Substitutions in a minibinder against UbiT

The target is the ubiquinone biosynthesis accessory factor UbiT from Pseudomonadota.

Target sequence: MFQQLQRRLVEQAPRLLRRPLKLVPFTLQQNLMEGLLAQVFKDAITDGDFEFLAGKWLKVEVTDLELCWFISEREGKLVVSRDCERADVCFSGSSQDLVLIAARREDPDSLFFQRKLKIEGDTELGLEVKNLMDSLDLDALPRLMKYPLMDLASLVERARSAQDPVPAPAA

Starting binder sequence: SKRKRRRYLKNYLHYKKKYEKEKEKVKEKEKNNPGVSEKERRERYLFLAFLKDEALYWERKLNE

Computed backbone of the complex, before any changes:
């Protein structure tokens, strides 16, 4: 029924979105990303949990959309840049997996174990980044962003369930 | 410093809690579903070891 169409749309969405997303000016991407990070990590920023990034750069890459950002901490604020001379730690994953993590539908540690998420570079920085992913506060997002995110996560979950064959009975 | 050590303790407690929670899940799965493949059982224990190694890393940082 609709599930097979939904599955195909979810599978093809990254290919269809790459070109339009590259047309978005980086200053708009920067403003949106800095605003989102400030909202969803508000308590973590206040607690000083991002101090480990001061003077260092985290590259965040969404592999299937071919998007990347560079994130650092400066004077108690998260800053986003188009590039940097050298990233000290690199985090990467697919858009589908990142959506599921943001919506609390997947456990980041499980995805790292499965090698669906990757962290490369400085080991201690990488472990700090992994721990911060559990502090993401989805409820801090505006409703216009929160509900589409939850709907998108449900769509990804339904598409993945349609991929899995019915478990074979013991015979 | 105290702030750095507090962050290390937070990380340690986070992974210790996840390890203990996953350990209980593995016990229940083995009790309730003994017919799983050897590959699936091995992956459960490898993931458990992965979580334990994360907790041990932060424990060592606390003791430095």
């Amino acid at each position: 029924m609709f599930q097979q169409l939904q599955r195909r749309l979810v599978e093809q969405a990254p290919r269809l979105l790459r070109r339009p997303l590259k047309l978005v000016p980086f200053t708009l991407q920067q403003n949106l990303m800095e605003g989102l990070l400030a909202q969803v990590f508000k308590d973590a920023i206040t607690d000083g949990d991002f101090e480990f990034l001061a003077g260092k750069w985290l590259k965040v890459e969404v592999t299937d959309l071919e998007l990347c950002w560079f994130i650092s901490e400066r004077e108690g604020k998260l800053v986003v840049s188009r590039d940097c001379e050298r990233a000290d730690v690199c985090f990467s994953g697919s858009s589908q997996d990142l959506v599921l993590i943001a919506a609390r539908r997947e456990d980041p540690d499980s995805l790292f174990f499965q090698r669906k998420l990757k962290i490369e570079g400085d080991t201690e920085l990488g472990l700090e980044v992994k721990n911060l992913m559990d502090s993401l506060d989805l409820d801090a997002l505006p409703r216009l962003m929160k509900y589409p995110l939850m709907d998108l996560a449900s769509l990804v979950e339904r598409a993945r369930s349609a991929q899995d064959p019915v478990p074979a009975p013991a015979a | 410093s105290k702030r750095k050590r507090r962050r290390y303790l937070k990380n340690y407690l986070h992974y210790k809690k996840k390890y203990e929670k996953e350990k209980e899940k593995v016990k229940e799965k083995e009790k309730n579903n003994p017919g799983v493949s050897e590959k699936e059982r091995r992956e459960r224990y490898l993931f458990l070891a992965f979580l334990k190694d994360e907790a041990l890393y932060w424990e060592r940082k606390l003791n430095e």

Nothing here is measured: all structures and binding effects are computed predictions.

1. Problem: The binder's second helix changes leucine 46 to alanine and glutamate 54 to phenylalanine. Leu46 rests against target Phe113, and Glu54 forms a salt bridge with target Lys130. Is predicted binding better or worse than at the start? Solution: Better, and this mutant becomes the working design. Ala46 still reaches Phe113, Phe54 lies against target Leu127 and Lys130, and binder Phe50 gains contact with target Phe112. Added nonpolar contact may help, but neither substitution can be credited alone.

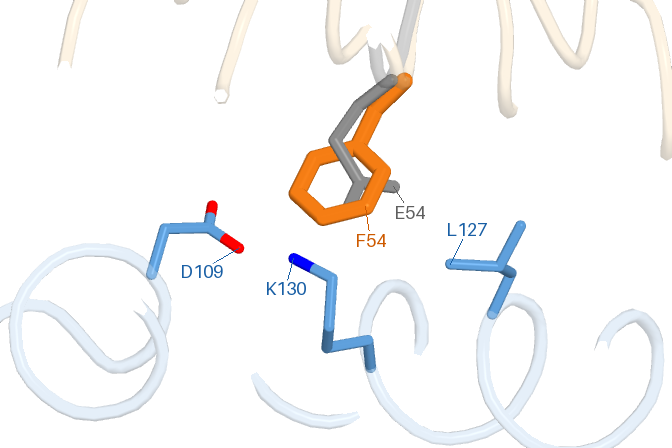
Glutamate 54 to phenylalanine near target Asp109, Leu127 and Lys130, with the old side chain gray, the new one orange and target residues blue. The close-ups each come from a single predicted structure, whose polar contacts are dashed; the discussion ignores those that don't recur across predictions.

2. Problem: Binder Lys18 pairs with target Asp107, Asp109 and Asp134, and binder Lys61 with target Glu124. Is predicted binding preserved, improved or reduced after changing lysine 18 to glutamine and lysine 61 to arginine? Solution: Greatly reduced, so neither is kept. Arg61 maintains the salt bridge, but Gln18 only grazes Asp107 and Asp109. The likely cost is removing a positive charge from a cluster of three acids.

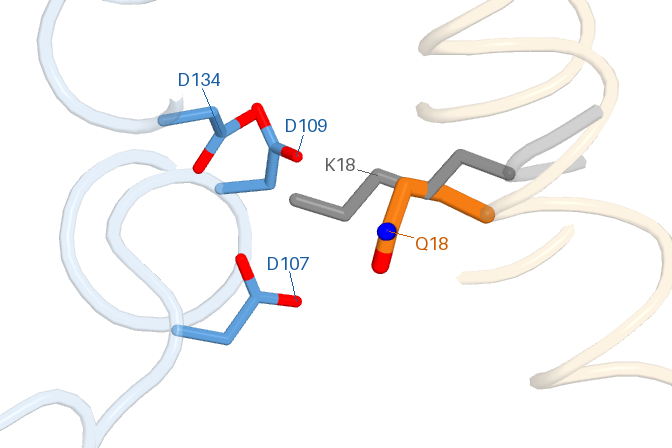
Lysine 18 to glutamine, with target Asp107, Asp109 and Asp134.

3. Problem: Assume the binder changes arginine 3 to methionine and phenylalanine 47 to valine. Arg3 pairs with target Glu51, while Phe47 covers target Asp109, Ser110 and Phe113. Is binding predicted to drop? Solution: Yes, steeply, and the working design stands. The mutant cannot be placed reliably on the target, so there are no contacts to show which substitution is responsible.

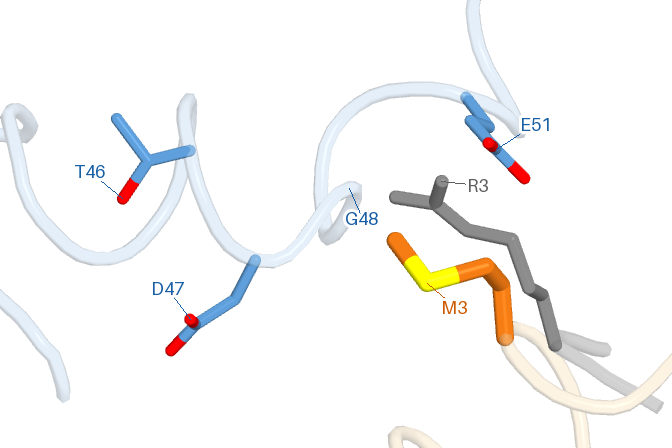
Arginine 3 to methionine, with target Thr46, Asp47, Gly48 and Glu51.

4. Problem: A mutant changes arginine 3 to histidine and phenylalanine 54 to aspartate. Arg3 bridges to target Glu51, and Phe54 touches target Leu127 and Lys130. Is it expected to bind better or worse than the working design? Solution: Neither; it is about the same and is not adopted. His3 touches and hydrogen-bonds to Glu51. Asp54 forms a salt bridge with Lys130 but sits near the like charge of target Asp109, so gains and losses may cancel.

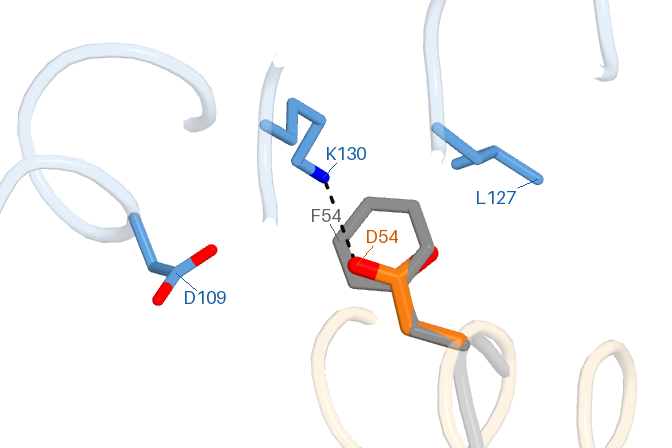
Phenylalanine 54 to aspartate, with target Asp109, Leu127 and Lys130.

5. Problem: Binder Tyr15 hydrogen-bonds to target Asp109 and Lys130 and touches Asn131, while binder Phe47 covers target Asp109, Ser110 and Phe113. Is predicted binding preserved, improved or reduced after changing tyrosine 15 to lysine and phenylalanine 47 to histidine? Solution: Reduced, and both are discarded. Lys15 pairs with target Asp109 and Asp134, but His47 touches only Phe113, and binder Phe50 loses target Phe112. Lost packing may outweigh the new salt bridges.

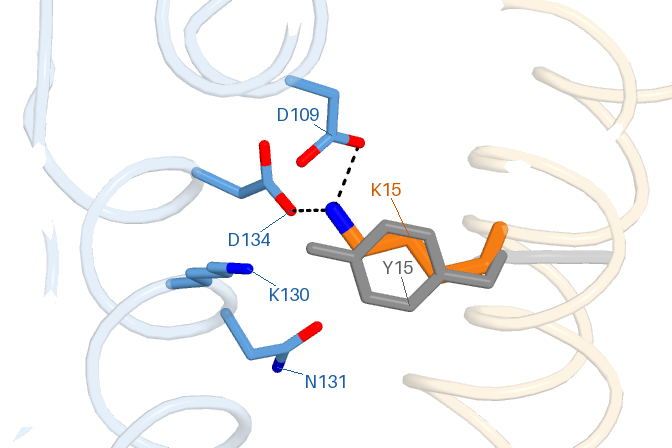
Tyrosine 15 to lysine, with target Asp109, Lys130, Asn131 and Asp134.

6. Problem: Assume the binder's first helix changes arginine 7 to glutamate. Arg7 lies against target Asp49 and Glu128, forming a salt bridge with the latter. Is binding predicted to drop? Solution: Yes, so Arg7 stays. Glu7 loses the bridge and puts a negative charge near Asp49, while binder Trp58 loses contact with Glu128. Attraction probably gives way to repulsion at this acidic patch.

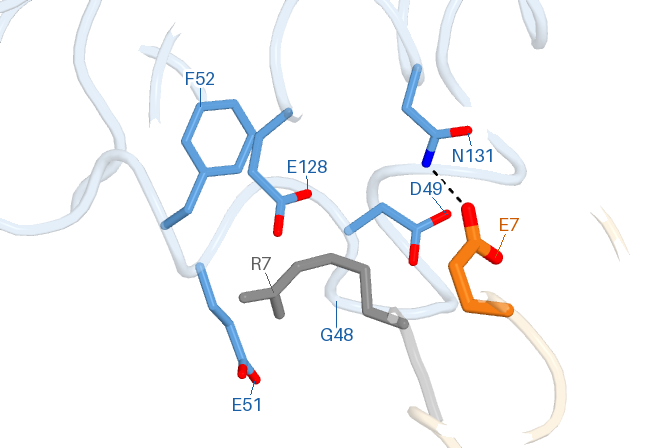
Arginine 7 to glutamate, with target residues including Asp49, Phe52 and Glu128.

7. Problem: A mutant changes asparagine 11 to leucine and phenylalanine 47 to glutamine. Asn11 hydrogen-bonds to target Glu128 and Asn131, and Phe47 rests on target Asp109, Ser110 and Phe113. Is predicted binding better or worse? Solution: Far worse, and neither is retained. No dependable bound arrangement emerges to explain the result. Leucine cannot make side-chain hydrogen bonds and glutamine has no aromatic face, so either could contribute.

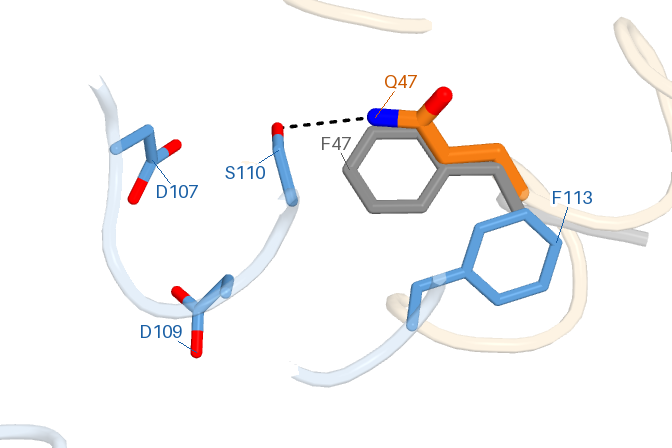
Phenylalanine 47 to glutamine, with target Asp107, Asp109, Ser110 and Phe113.

8. Problem: Binder Arg7 pairs with target Glu128, and binder Lys10 with target Asp47 and Asp49. Is predicted binding preserved, improved or reduced after changing arginine 7 to leucine and lysine 10 to glycine? Solution: Reduced, leaving the working design unchanged. Leu7 still touches Glu128, but Gly10 makes no lasting contact. The missing salt bridges are a plausible cause, and glycine may also loosen the helix.

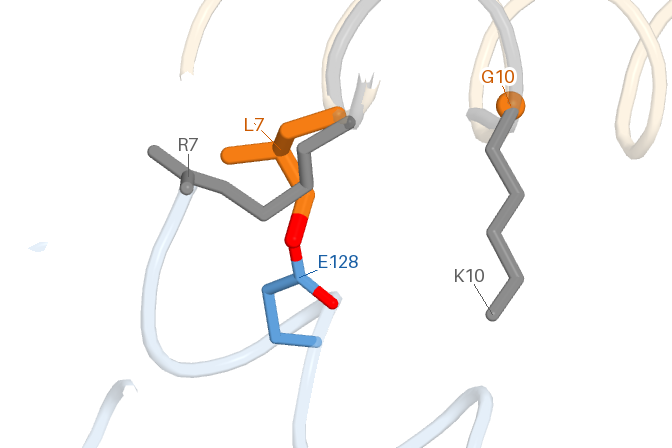
Arginine 7 to leucine and lysine 10 to glycine, with target Glu128 and the old binder overlaid on the new pose.

9. Problem: Assume the binder changes only phenylalanine 54 to glutamine, replacing the ring that meets target Leu127 and Lys130. Is binding predicted to drop? Solution: No, it is predicted to stay level, and Phe54 remains. Gln54 hydrogen-bonds to Lys130, and binder Tyr15 gains a hydrogen bond to target Asn131. Polar contacts seem able to stand in for the ring's packing.

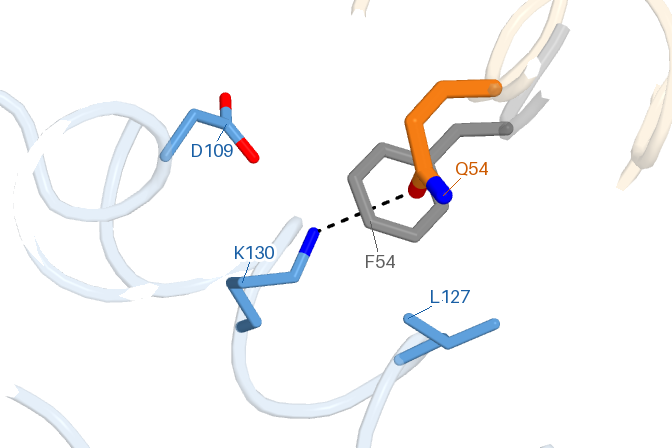
Phenylalanine 54 to glutamine, with target Asp109, Leu127 and Lys130.

10. Problem: A mutant changes lysine 18 to histidine, where the first helix bridges to target Asp107, Asp109 and Asp134. Is it expected to bind better or worse than the working design? Solution: Worse, so Lys18 stays. His18 touches and hydrogen-bonds to Asp107 and Asp109 but forms no salt bridges. Being mostly uncharged, histidine is probably a poorer partner for these acids.

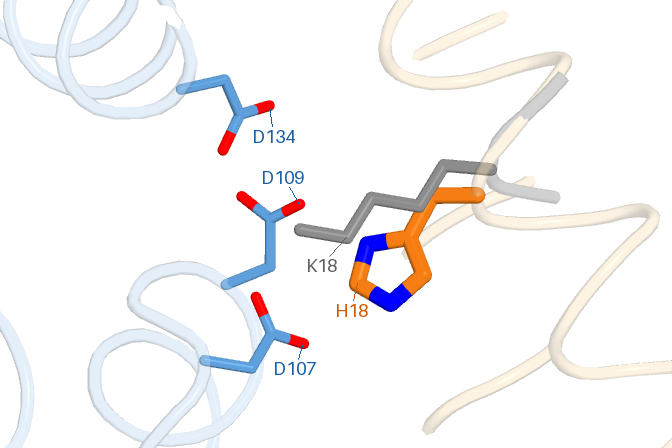
Lysine 18 to histidine, with target Asp107, Asp109 and Asp134.

11. Problem: Binder Phe50, on the second helix, sits against target Phe112 and Phe113. Is predicted binding preserved, improved or reduced after changing phenylalanine 50 to methionine? Solution: Improved, and Met50 joins the working design. It keeps both contacts and adds target Asp109, while binder Phe54 now reaches Phe112. A flexible nonpolar chain may fit this surface more closely than a rigid ring.

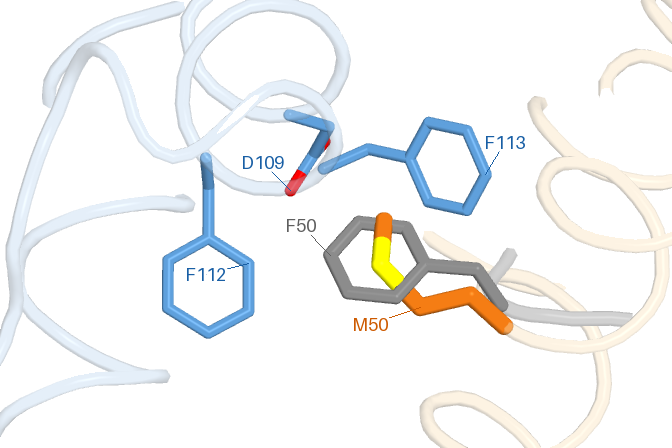
Phenylalanine 50 to methionine, with target Asp109, Phe112 and Phe113.

12. Problem: Assume the binder changes tyrosine 8 to arginine and phenylalanine 47 to histidine. Tyr8 hydrogen-bonds to target Glu124, and Phe47 covers target Asp109, Ser110 and Phe113. Is binding predicted to drop? Solution: Yes, sharply, and both are set aside. Arg8 finds no stable partner, and His47 keeps Ser110 and Phe113 but loses Asp109. Either loss could matter.

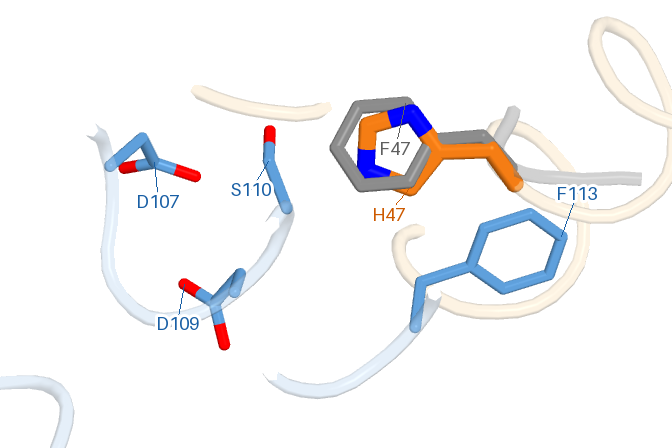
Phenylalanine 47 to histidine, with target Asp107, Asp109, Ser110 and Phe113.

13. Problem: A mutant changes only phenylalanine 47 to histidine, over the same three target residues. Is predicted binding better or worse than for the working design? Solution: Far worse, so Phe47 stays. His47 again touches target Ser110 and Phe113 without Asp109. This substitution suffices for a large loss in the present sequence, perhaps because nothing else compensates for the smaller, more polar ring.

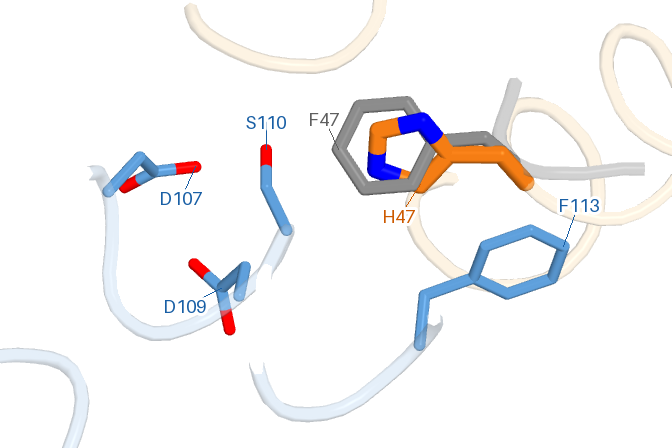
Phenylalanine 47 to histidine, beside target Asp107, Asp109, Ser110 and Phe113.

14. Problem: Binder Asn11 hydrogen-bonds to target Asn131, and binder Lys18 pairs with target Asp107, Asp109 and Asp134. Is predicted binding preserved, improved or reduced after changing asparagine 11 to glutamate and lysine 18 to leucine? Solution: Greatly reduced, and neither is kept. Glu11 holds Asn131 and pairs with target Lys130 but approaches Asp109 and Asp134, while Leu18 only brushes target Phe113. The binder shifts, and its Arg3, Arg7 and Lys10 lose their former salt bridges. Adding an acid while removing a base probably suits this acidic surface poorly.

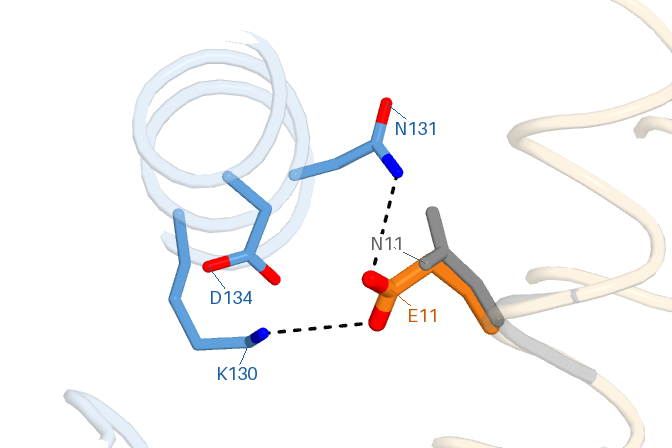
Asparagine 11 to glutamate, with target Lys130, Asn131 and Asp134 and the old binder overlaid on the new pose.

15. Problem: Assume the binder changes arginine 7 to lysine and lysine 18 to glutamate. Arg7 touches target Phe52 and pairs with target Glu128, while Lys18 engages the target's three clustered aspartates. Is binding predicted to drop? Solution: Yes, by a wide margin, and the working design stands. The binder moves, Lys7 hydrogen-bonds to target Ser135, and Glu18 has no persistent contact. Charge reversal is the likelier cause, given the other mutants at position 18, though it is not isolated.

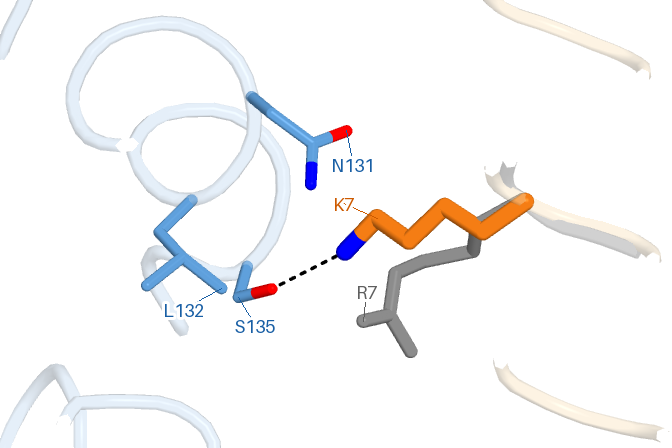
Arginine 7 to lysine, with target Asn131, Leu132 and Ser135 and the old binder overlaid on the new pose.

16. Problem: A mutant changes histidine 14 to tyrosine and tyrosine 15 to aspartate in the first helix. His14 touches target Asn131 and hydrogen-bonds to target Asp134, while Tyr15 hydrogen-bonds to target Asp109 and Lys130. Is predicted binding better or worse? Solution: Better, and both enter the working design. Tyr14 preserves the histidine's contacts. Asp15 forms a salt bridge with Lys130 and a hydrogen bond with Asn131, which may outweigh repulsion from nearby Asp109. Either substitution could supply the gain.

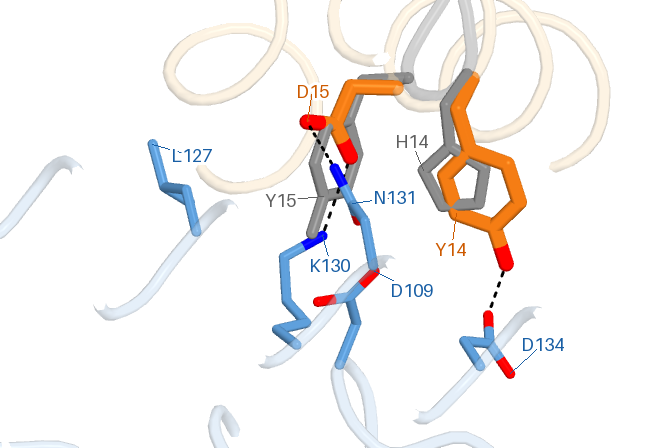
Tyrosine 15 to aspartate and histidine 14 to tyrosine, with target Asp109, Leu127, Lys130, Asn131 and Asp134.

17. Problem: Binder Phe47 covers target Asp109, Ser110 and Phe113. Binder Tyr57 lies against target Thr123, Glu124 and Leu127, hydrogen-bonding to Glu124. Is predicted binding preserved, improved or reduced after changing phenylalanine 47 to histidine and tyrosine 57 to phenylalanine? Solution: Preserved, and the mutant is not adopted. Phe57 keeps the packing without the hydrogen bond, and His47 touches only Phe113. The contacts do not explain why histidine is now tolerated; Phe57 or the binder's recently acquired Tyr14 and Asp15 may compensate.

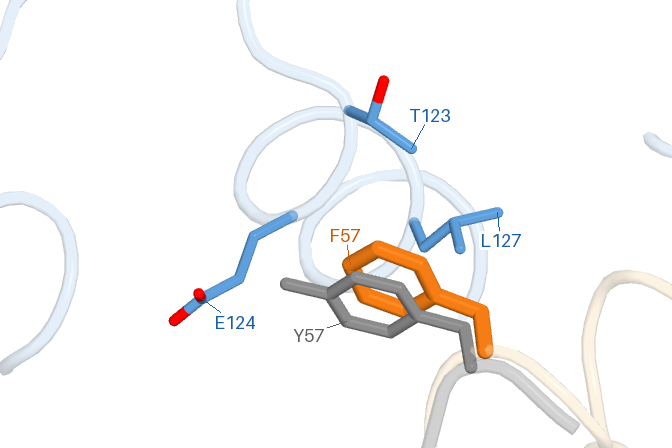
Tyrosine 57 to phenylalanine, with target Thr123, Glu124 and Leu127.

The best design overall is mutant 16, which carries Tyr14, Asp15, Ala46, Met50 and Phe54. It is predicted to bind far better than the starting binder, and its interface is modelled with confidence.

Final binder sequence: SKRKRRRYLKNYLYDKKKYEKEKEKVKEKEKNNPGVSEKERRERYAFLAMLKDFALYWERKLNE

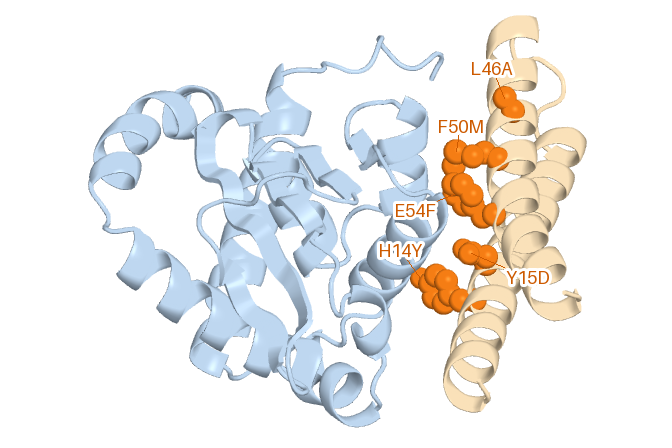
The whole final complex, with the target pale blue, the binder pale orange and side chains that differ from the start as orange spheres.

What does this target want from a binder? Along the first helix, the predictions favor positive side chains facing the target's acids. The clearest cases are binder Lys18, against target Asp107, Asp109 and Asp134, and binder Arg7, against target Glu128. Binder Arg3 and Lys10 extend the pattern to target Glu51 and Asp49. Binder Asn11, Tyr14 and Asp15 supply polar contacts around target Lys130, Asn131 and Asp134, so an acid can fit at position 15.

Along the second helix, the predictions favor nonpolar packing: binder Phe47 and Met50 by target Phe113, and binder Phe54, Tyr57 and Trp58 around target Leu127, although Trp58 is never varied. Alanine is enough at position 46, and position 54 also accepts polar partners for target Lys130. The predictions argue against removing or reversing the binder's charge at positions 7 and 18, and against smaller or more polar residues at position 47, which accompany a loss in every mutant but one.